The target was the addiction module toxin RelE from Spirochaetota, possibly a single domain of it: MPTFEKQWKEANLSDDDLKDLEVFLCEHPEAGDLIQGTGGLRKLRWSIPGKGKSGGIRTLYVDFAAYEQIHMITCFRKANKESLSKAEKQSIKSLIDQIKDNLRKKRSSK

The starting antibody Fv, with heavy (HC) and light (LC) chains each numbered sequentially: VH: QVQLQQWGAGLLKPSETLSLTCGVYGEFSSRSYWSWVRQPPGKRLEWIGEISYDGTTYYHPSLKSRVTISLDMSKNQFSLNLTSVTAADTAVYFCARQVNHGQPLFDPWGQGTLVTVSS VL: DIQMTQSPSFVSASVGDRVTITCRASQGIAYELAWYQQKPGKAPKLVIYAAKYLHSGVPSRFSGSGSGTEFTLTISSLQPEDFATYYCQHNYDDVSFGQGTKLEIK

Predicted starting complex, target first:
């Protein structure tokens, strides 16, 4: 699974573009649609600069509200990928469960 | 905080070239698109076109043959030229910053310039 | 091209009224719809972005909803300063605005 940072750079998007998305998600963590079978993954269409011919970029993230953290999981252009496969959903669910367990353990140790 | 202020001649004869300039005051983002929008009297807003910080332009197809938008990074200004004007080009012209705020949208806007094309 | 149609074109209402304005897109535009307020002789001001979120400094009596092709702007208790023309706008494939809804005091 490519990292969010790698995919963002491959879409020719800057750190400043990412800042805009981060600000929006911090203000509206529920904006993305929940993806079934992933344990909390959300998908948000994010418009790419340049009008009339742009395909949106799909950004995938999880809001761990109890821990006040948003984790950016991956992103892709619609032209390159329509949806997640069953195997990809299972892989992402495992990752999300692991992150959640790590956050729970961190809080308990304090 | 960004503010836009625009200027240029407001009275034209048919066949002349409309020329307006918009000054950008405050933080000048390299990620913004700089746009022109017009509003004929009593009618809806009509997007004209925009220019990105790298000089790439996008124009409304109906105006593409007559419109030029230019960016001067050294002065933090962008401009609109619309050639061969007619009475149909009479409108209030606004400059605006286009930003991503959940979607591409316009904020802020310049104060507007009424351009009248006489008969 | 995506056409934006607002209804009604005109609303006459009193201070304190609840007002709902509708915007319809000819094709789906997901959540990518903004609402602007424009007073005579002034530039438009952003009210709602991404269909439902309030722009900074806009009173909480304004709200937006909708997705796909149908969107609404609601003012829950009309104030004197709310009398203006309201425009919806999308940026999905091209840039276009609705024809506007003029809100006047009764």
């Amino acid at each position: 699974m490519p990292t969010f940072e790698k995919q963002w750079k491959e879409a020719n998007l800057s750190d400043d573009d990412l800042k805009d998305l981060e600000v929006f998600l911090c203000e509206h963590p529920e904006a993305g649609d929940l993806i079934q079978g992933t344990g909390g993954l959300r998908k948000l269409r994010w418009s790419i600069p340049g009008k009339g011919k742009s395909g949106g970029i799909r950004t995938l993230y999880v809001d761990f509200a109890a821990y006040e953290q948003i984790h950016m999981i991956t992103c892709f252009r619609k032209a390159n990928k329509e949806s997640l496969s069953k195997a990809e959903k299972q892989s992402i669910k495992s990752l999300i469960d692991q992150i959640k367990d790590n956050l729970r353990k961190k809080r308990s140790s304090k | 905080q960004v503010q836009l202020q625009q200027w240029g001649a407001g009275l034209l004869k048919p066949s002349e070239t409309l020329s307006l300039t918009c000054g950008v005051y405050g933080e000048f983002s390299s990620r913004s698109y700089w746009s022109w929008v017009r509003q004929p009297p009593g009618k809806r807003l009509e997007w004209i076109g925009e220019i990105s910080y790298d000089g790439t332009t996008y124009y409304h197809p109906s105006l593409k043959s007559r419109v030029t938008i230019s960016l001067d990074m050294s002065k933090n200004q962008f401009s609109l030229n619309l050639t061969s004007v007619t009475a149909a080009d009479t409108a209030v012209y606004f400059c605006a910053r286009q930003v991503n705020h959940g979607q591409p949208l316009f904020d802020p806007w310049g104060q507007g310039t009424l351009v009248t094309v006489s008969s | 091209d995506i056409q934006m149609t607002q209804s009604p074109s005109f609303v006459s209402a009193s201070v304190g009224d609840r007002v709902t304005i509708t915007c319809r897109a000819s094709q789906g535009i997901a959540y990518e719809l903004a609402w602007y307020q424009q007073k005579p002789g002034k530039a438009p001001k952003l009210v709602i972005y991404a269909a439902k979120y309030l722009h900074s400094g806009v009173p909480s009596r304004f709200s937006g909803s909708g997705s796909g092709t149908e969107f609404t702007l609601t003012i829950s208790s009309l104030q004197p300063e709310d009398f203006a023309t309201y425009y919806c706008q999308h940026n999905y494939d091209d840039v276009s605005f609705g024809q506007g809804t003029k809100l006047e005091i009764k």

All structures and outcomes here were computed, and none has been tested experimentally.

The first step put valine in place of LC Glu32, in CDR-L1, and predicted affinity fell sharply. The glutamate had formed a salt bridge with target Arg45 and a hydrogen bond to target Ser47. Valine can make neither, which probably explains why the complex could no longer be modelled reliably.

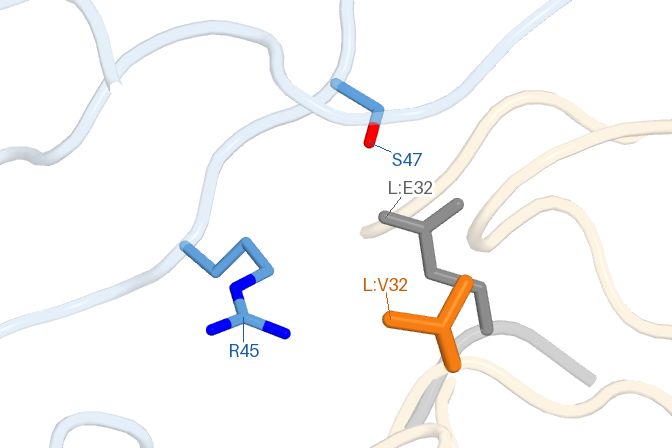
Valine in place of LC Glu32 near target Arg45 and Ser47, with the old side chain gray, the new one orange and target residues blue. These views use one predicted model apiece and draw its polar contacts as dashes; the text follows the consensus of the predictions, so the two can differ.

With tyrosine in place of LC Asn91, in CDR-L3, the modelled interaction got much weaker. The asparagine had only grazed target Lys51, and the variant's position on the target was uncertain. So small a contact does not explain the loss, though there may have been no room for a ring.

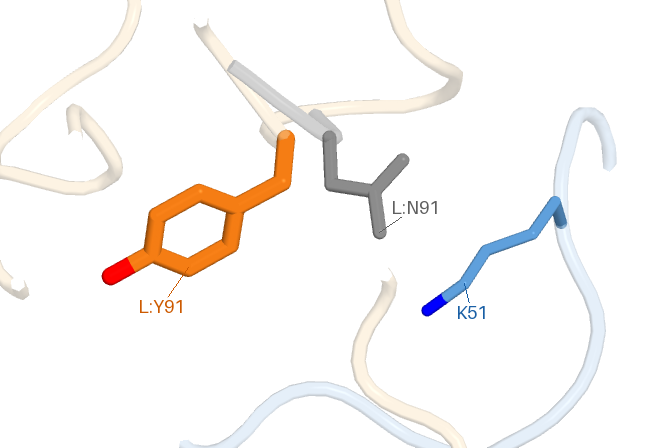
Tyrosine in place of LC Asn91, laid onto the earlier design's pose, with target Lys51.

Asparagine in place of the framework residue LC Tyr49 had a strongly negative predicted effect. The tyrosine had rested against target Phe24 and hydrogen-bonded to target His28. No dependable arrangement emerged for the variant, presumably because a short amide cannot both cover the phenyl ring and reach the histidine.

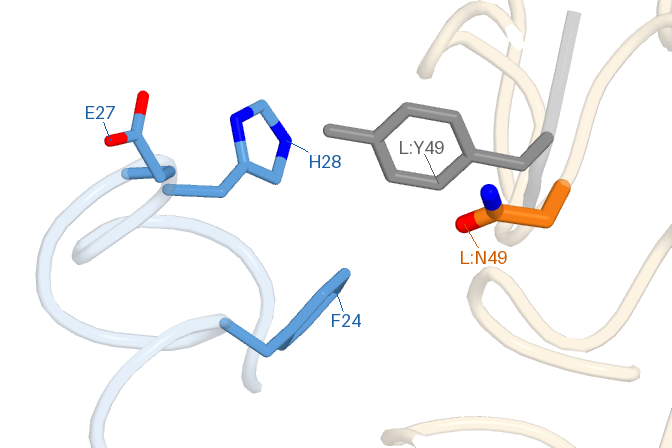
Asparagine in place of LC Tyr49, with target Phe24, Glu27 and His28.

Next came phenylalanine in place of LC Asp94, in CDR-L3, and predicted affinity rose. The aspartate had made no lasting contact, while the ring brushed target Lys53, too lightly to account clearly for the gain. This design became the current lead.

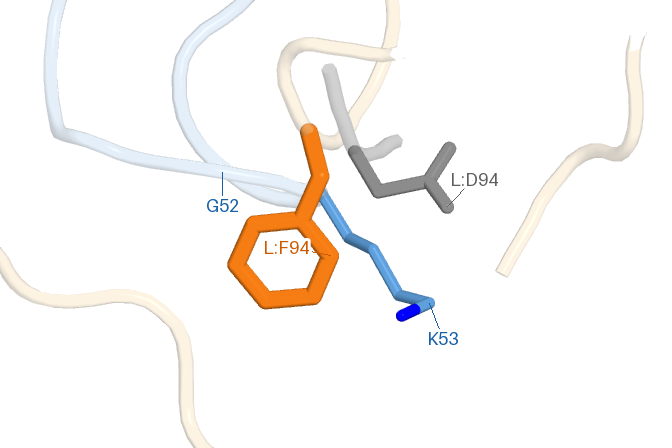
Phenylalanine in place of LC Asp94, with target Gly52 and Lys53.

Lysine in place of LC Tyr92, in the same loop, was expected to give a weaker binder. The tyrosine had lain against target Arg45 and hydrogen-bonded to it, whereas the lysine held no consistent contact. New contacts from HC Tyr33 to target Gly50 and from LC Glu32 to the target Ser47 backbone apparently did not compensate, and the replacement was set aside.

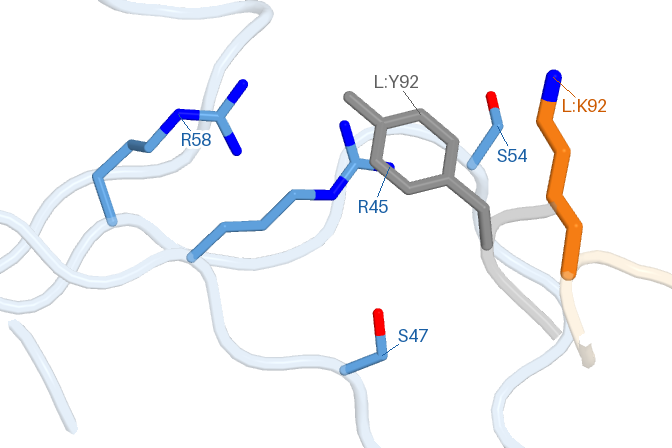
Lysine in place of LC Tyr92, with target Arg45, Ser47, Ser54 and Arg58.

One step combined histidine in place of HC Tyr58 (CDR-H2), glutamate in place of LC Tyr53 (CDR-L2) and asparagine in place of LC Asp93 (CDR-L3). Predicted affinity dropped steeply, and the binding mode became uncertain. HC Tyr58 had touched target Gly50, and LC Asp93 target Lys53. LC Tyr53 had covered target Phe24 and His28 and hydrogen-bonded to target Glu30. Trading that ring for an acid beside another acid is a plausible cause, though it was not tested alone.

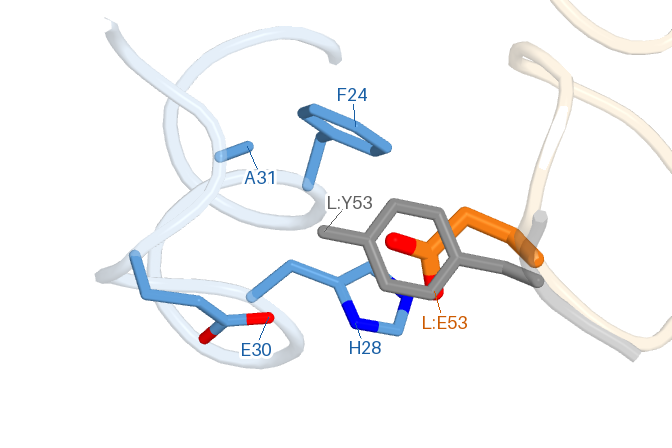
Glutamate in place of LC Tyr53, laid onto the earlier design's pose, with target Phe24, His28, Glu30 and Ala31.

With asparagine in place of HC Tyr58, glycine in place of HC Gln103 (CDR-H3) and serine in place of LC Asp93, the modelled interaction got stronger. The new asparagine and serine kept only faint contact with target Gly50 and Lys53 respectively, and HC position 103 engaged the target neither before nor after. Meanwhile HC His101 settled against target Val23 and Phe24, and HC Pro104 left target Ser47. The glycine may have let CDR-H3 shift, but the credit cannot be divided. All three replacements entered the current lead.

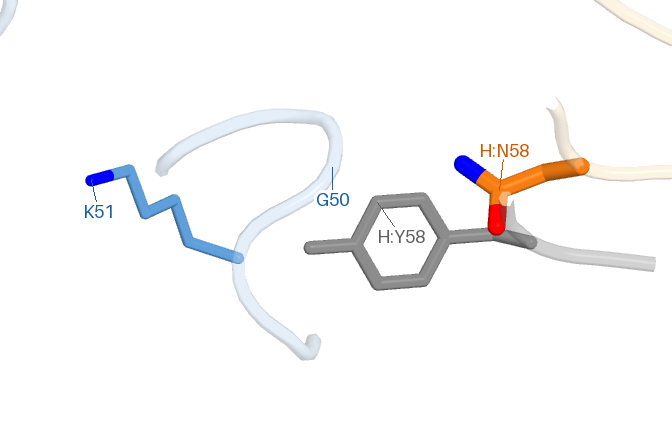
Asparagine in place of HC Tyr58, with target Gly50 and Lys51.

Lysine in place of HC His101 (CDR-H3), lysine in place of LC Tyr92 and tyrosine in place of LC Val95 (CDR-L3) together had a positive predicted effect. The contacts do not explain it. HC Lys101 merely skimmed target Phe24, giving up the histidine's packing on target Val23 and Phe24 and its hydrogen bond to target Glu27. LC Lys92 brought a positive charge near target Arg45, LC position 95 still made no regular contact, and HC Asn100 lost touch with target Pro49. All three were carried forward, including the lysine that had been unfavorable alone in an earlier background.

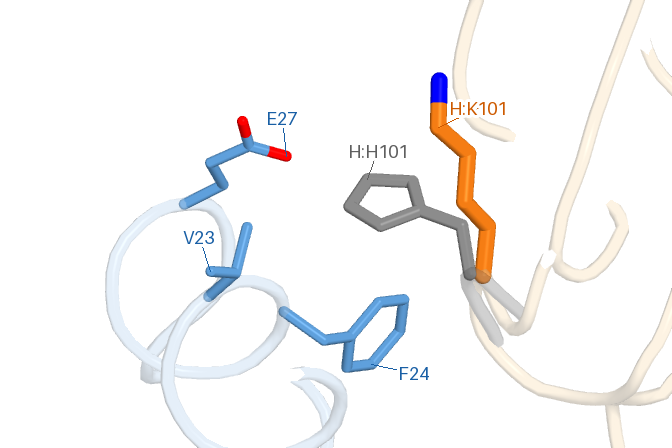
Lysine in place of HC His101, with target Val23, Phe24 and Glu27.

Arginine in place of HC Asn100, in CDR-H3, was expected to make a much weaker binder. The asparagine had nestled against target Asp20 and Trp46 and hydrogen-bonded to the target Ser47 backbone. Arginine lay against Trp46 and Pro49 but lost both Asp20 and the hydrogen bond, and LC Tyr49 came away from target Phe24. The long side chain probably fitted poorly, despite the acid nearby.

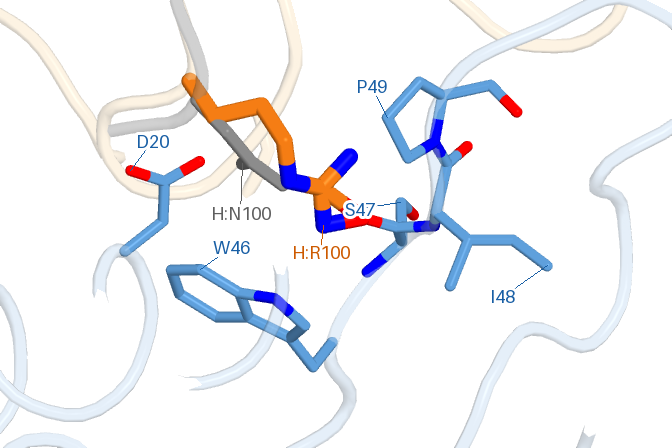
Arginine in place of HC Asn100, with target Asp20, Trp46, Ser47, Ile48 and Pro49.

Proline in place of both LC Ile29 (CDR-L1) and LC Tyr53 made the modelled interaction far weaker. The isoleucine had only a marginal contact with target Arg45, but the tyrosine had engaged target Phe24, His28 and Glu30. No trustworthy complex resulted, which could reflect the missing ring, loop distortion by either proline, or both.

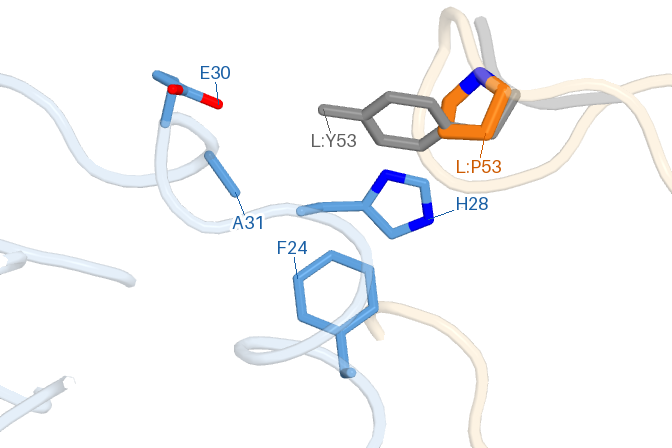
Proline in place of LC Tyr53, with target Phe24, His28, Glu30 and Ala31.

In CDR-L1, aspartate in place of LC Ala30, isoleucine in place of LC Tyr31 and histidine in place of LC Glu32 lowered predicted affinity greatly. The aspartate pressed closer to target Arg45 than alanine had, but sat near the similarly charged target Asp33. The isoleucine only grazed target Ala31 and Leu44, where tyrosine had lain along Leu44 and Arg45 and bonded to the Arg45 backbone. The histidine met Arg45 and bonded to its backbone, but lacked glutamate's salt bridge and its bond to target Ser47. HC Pro104 regained Ser47. As with valine earlier, losing the LC Glu32 carboxylate probably contributed.

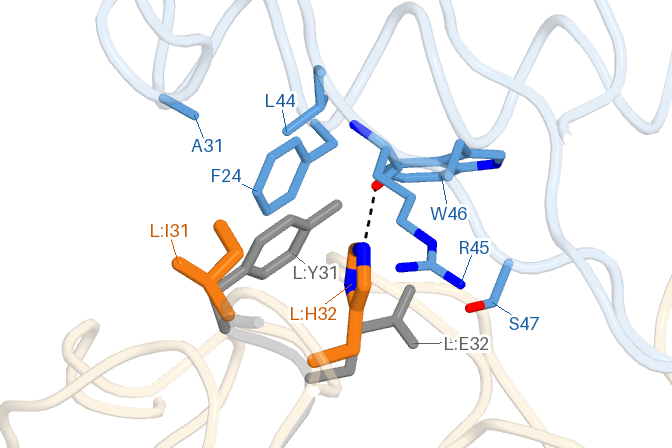
Histidine in place of LC Glu32 and isoleucine in place of LC Tyr31, with target Phe24, Ala31, Leu44, Arg45, Trp46 and Ser47.

The predicted effect of glutamine in place of HC Asn58 with histidine in place of HC Asn100 was negative. Position 58 stayed at the fringe of target Gly50. The histidine kept asparagine's contacts and added target Pro49, but HC Arg31 lost target Lys19 and HC Tyr33 lost Pro49. The larger ring may have nudged these neighbors away.

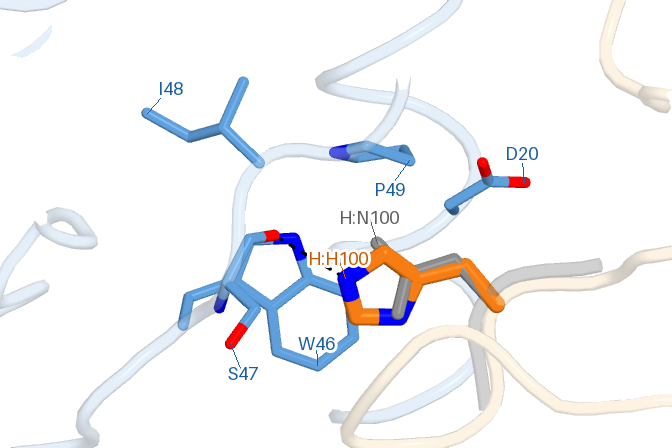
Histidine in place of HC Asn100, with target Asp20, Trp46, Ser47, Ile48 and Pro49.

With methionine in place of HC Asn100 and serine in place of HC Gly102, both in CDR-H3, predicted affinity fell a long way. The variant could not be placed with any certainty. Methionine's side chain cannot reproduce the hydrogen bond to the target Ser47 backbone, and serine added bulk where glycine had skimmed target Phe24 and Trp46. Either might have been responsible.

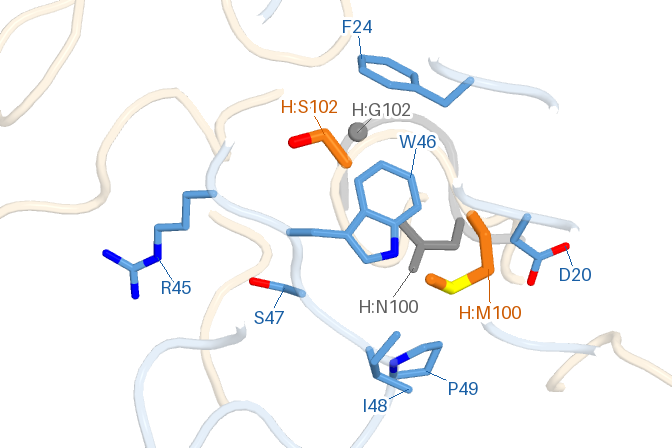
Methionine in place of HC Asn100 and serine in place of HC Gly102, with target Asp20, Phe24 and Arg45 through Pro49.

Proline in place of HC Gly102, threonine in place of LC Ile29 and tryptophan in place of LC Ser93 were expected to give a far weaker binder. Yet the proline sat more firmly against target Phe24 and Trp46, the tryptophan reached target Gly52 as well as Lys53, and HC Asn100 regained target Pro49. The threonine gave up only a slight touch on target Arg45. These contacts do not explain the result, though loop strain is a possibility.

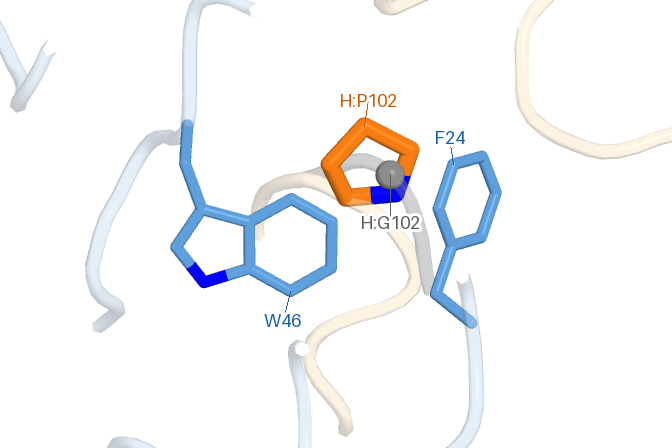
Proline in place of HC Gly102, with target Phe24 and Trp46.

Predicted affinity rose with serine in place of HC Asp54 (CDR-H2) and valine in place of HC Gln98 (CDR-H3). Position 54 had no persistent contact in either form, and valine, like glutamine, lightly touched target Pro49. A nonpolar neighbor may suit that proline, but the contacts show no clear cause. Both replacements joined the current lead.

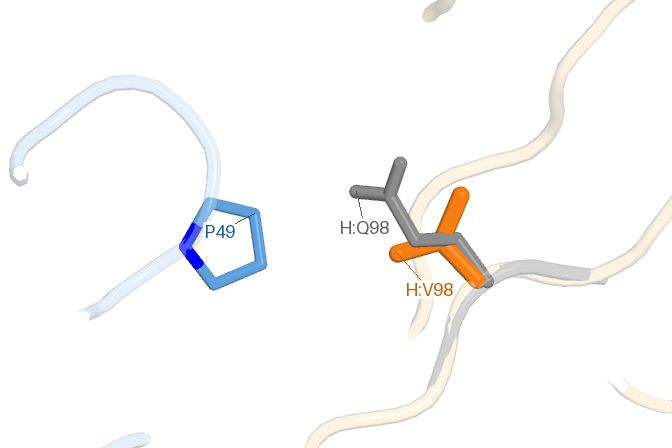
Valine in place of HC Gln98, with target Pro49.

Isoleucine in place of LC Tyr31, this time alone, made the modelled interaction stronger. It kept the contact with target Leu44 but gave up tyrosine's contacts with target Arg45. The LC Gly28 backbone now hydrogen-bonded to that arginine, LC Ala30 leaned against it, and LC Tyr53 reached target Ala31, while HC Ser30 lost a hydrogen bond to target Asp16. The smaller side chain may have let CDR-L1 settle closer. This suggests that the earlier three-part CDR-L1 loss came from the accompanying replacements or the combination. The isoleucine was kept.

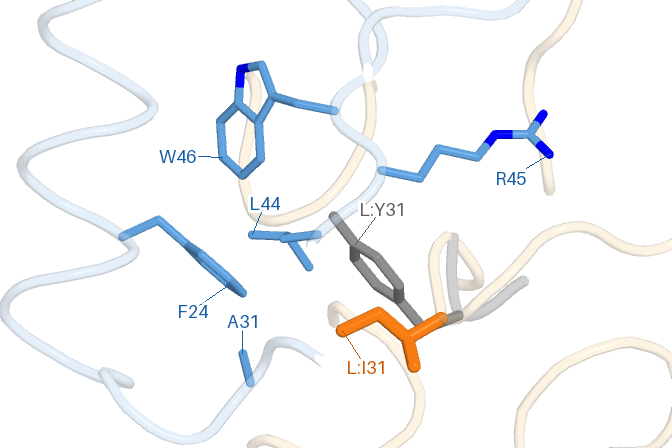
Isoleucine in place of LC Tyr31, with target Phe24, Ala31, Leu44, Arg45 and Trp46.

That design was the best overall, with a confidently modelled interface, and was expected to be a much stronger binder than the start. It carried HC Ser54, Asn58, Val98, Lys101 and Gly103, and LC Ile31, Lys92, Ser93, Phe94 and Tyr95.

The final sequence: VH: QVQLQQWGAGLLKPSETLSLTCGVYGEFSSRSYWSWVRQPPGKRLEWIGEISYSGTTNYHPSLKSRVTISLDMSKNQFSLNLTSVTAADTAVYFCARVVNKGGPLFDPWGQGTLVTVSS VL: DIQMTQSPSFVSASVGDRVTITCRASQGIAIELAWYQQKPGKAPKLVIYAAKYLHSGVPSRFSGSGSGTEFTLTISSLQPEDFATYYCQHNKSFYSFGQGTKLEIK

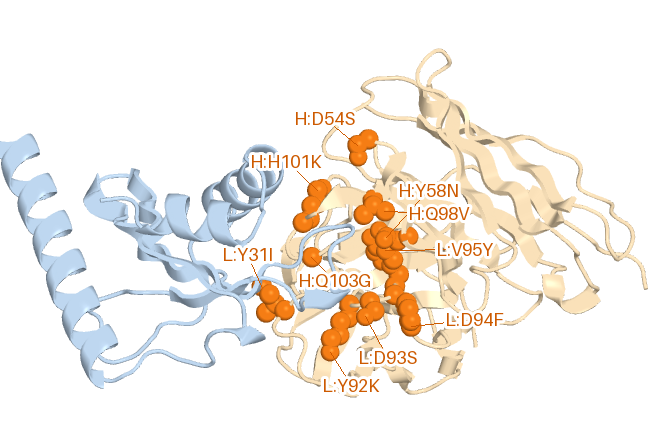
The final complex, with the target pale blue, the binder pale orange and side chains that differ from the start as orange spheres.

Against this target, the predictions favored an acid at LC position 32 to pair with target Arg45 and bond to Ser47. They favored tyrosines at LC positions 49 and 53, covering target Phe24 and bonding to His28 and Glu30 respectively, and a compact polar asparagine at HC position 100, beside target Asp20 and Trp46 and bonded to the Ser47 backbone. A branched nonpolar side chain at LC position 31 suited target Leu44. In the final model, HC Arg31 also formed a salt bridge with target Asp20, and HC Tyr33, Val98 and Pro104 gathered around target Pro49.

The predictions argued against removing the LC Glu32 charge or the LC Tyr49 ring, enlarging HC Asn100, and putting tyrosine at LC position 91. Changes to LC Tyr53, LC Ile29 and HC Gly102 also fared badly, though only combinations were tested. Most predicted gains came from positions with light or no contact, and added contacts alone were a poor guide to predicted affinity.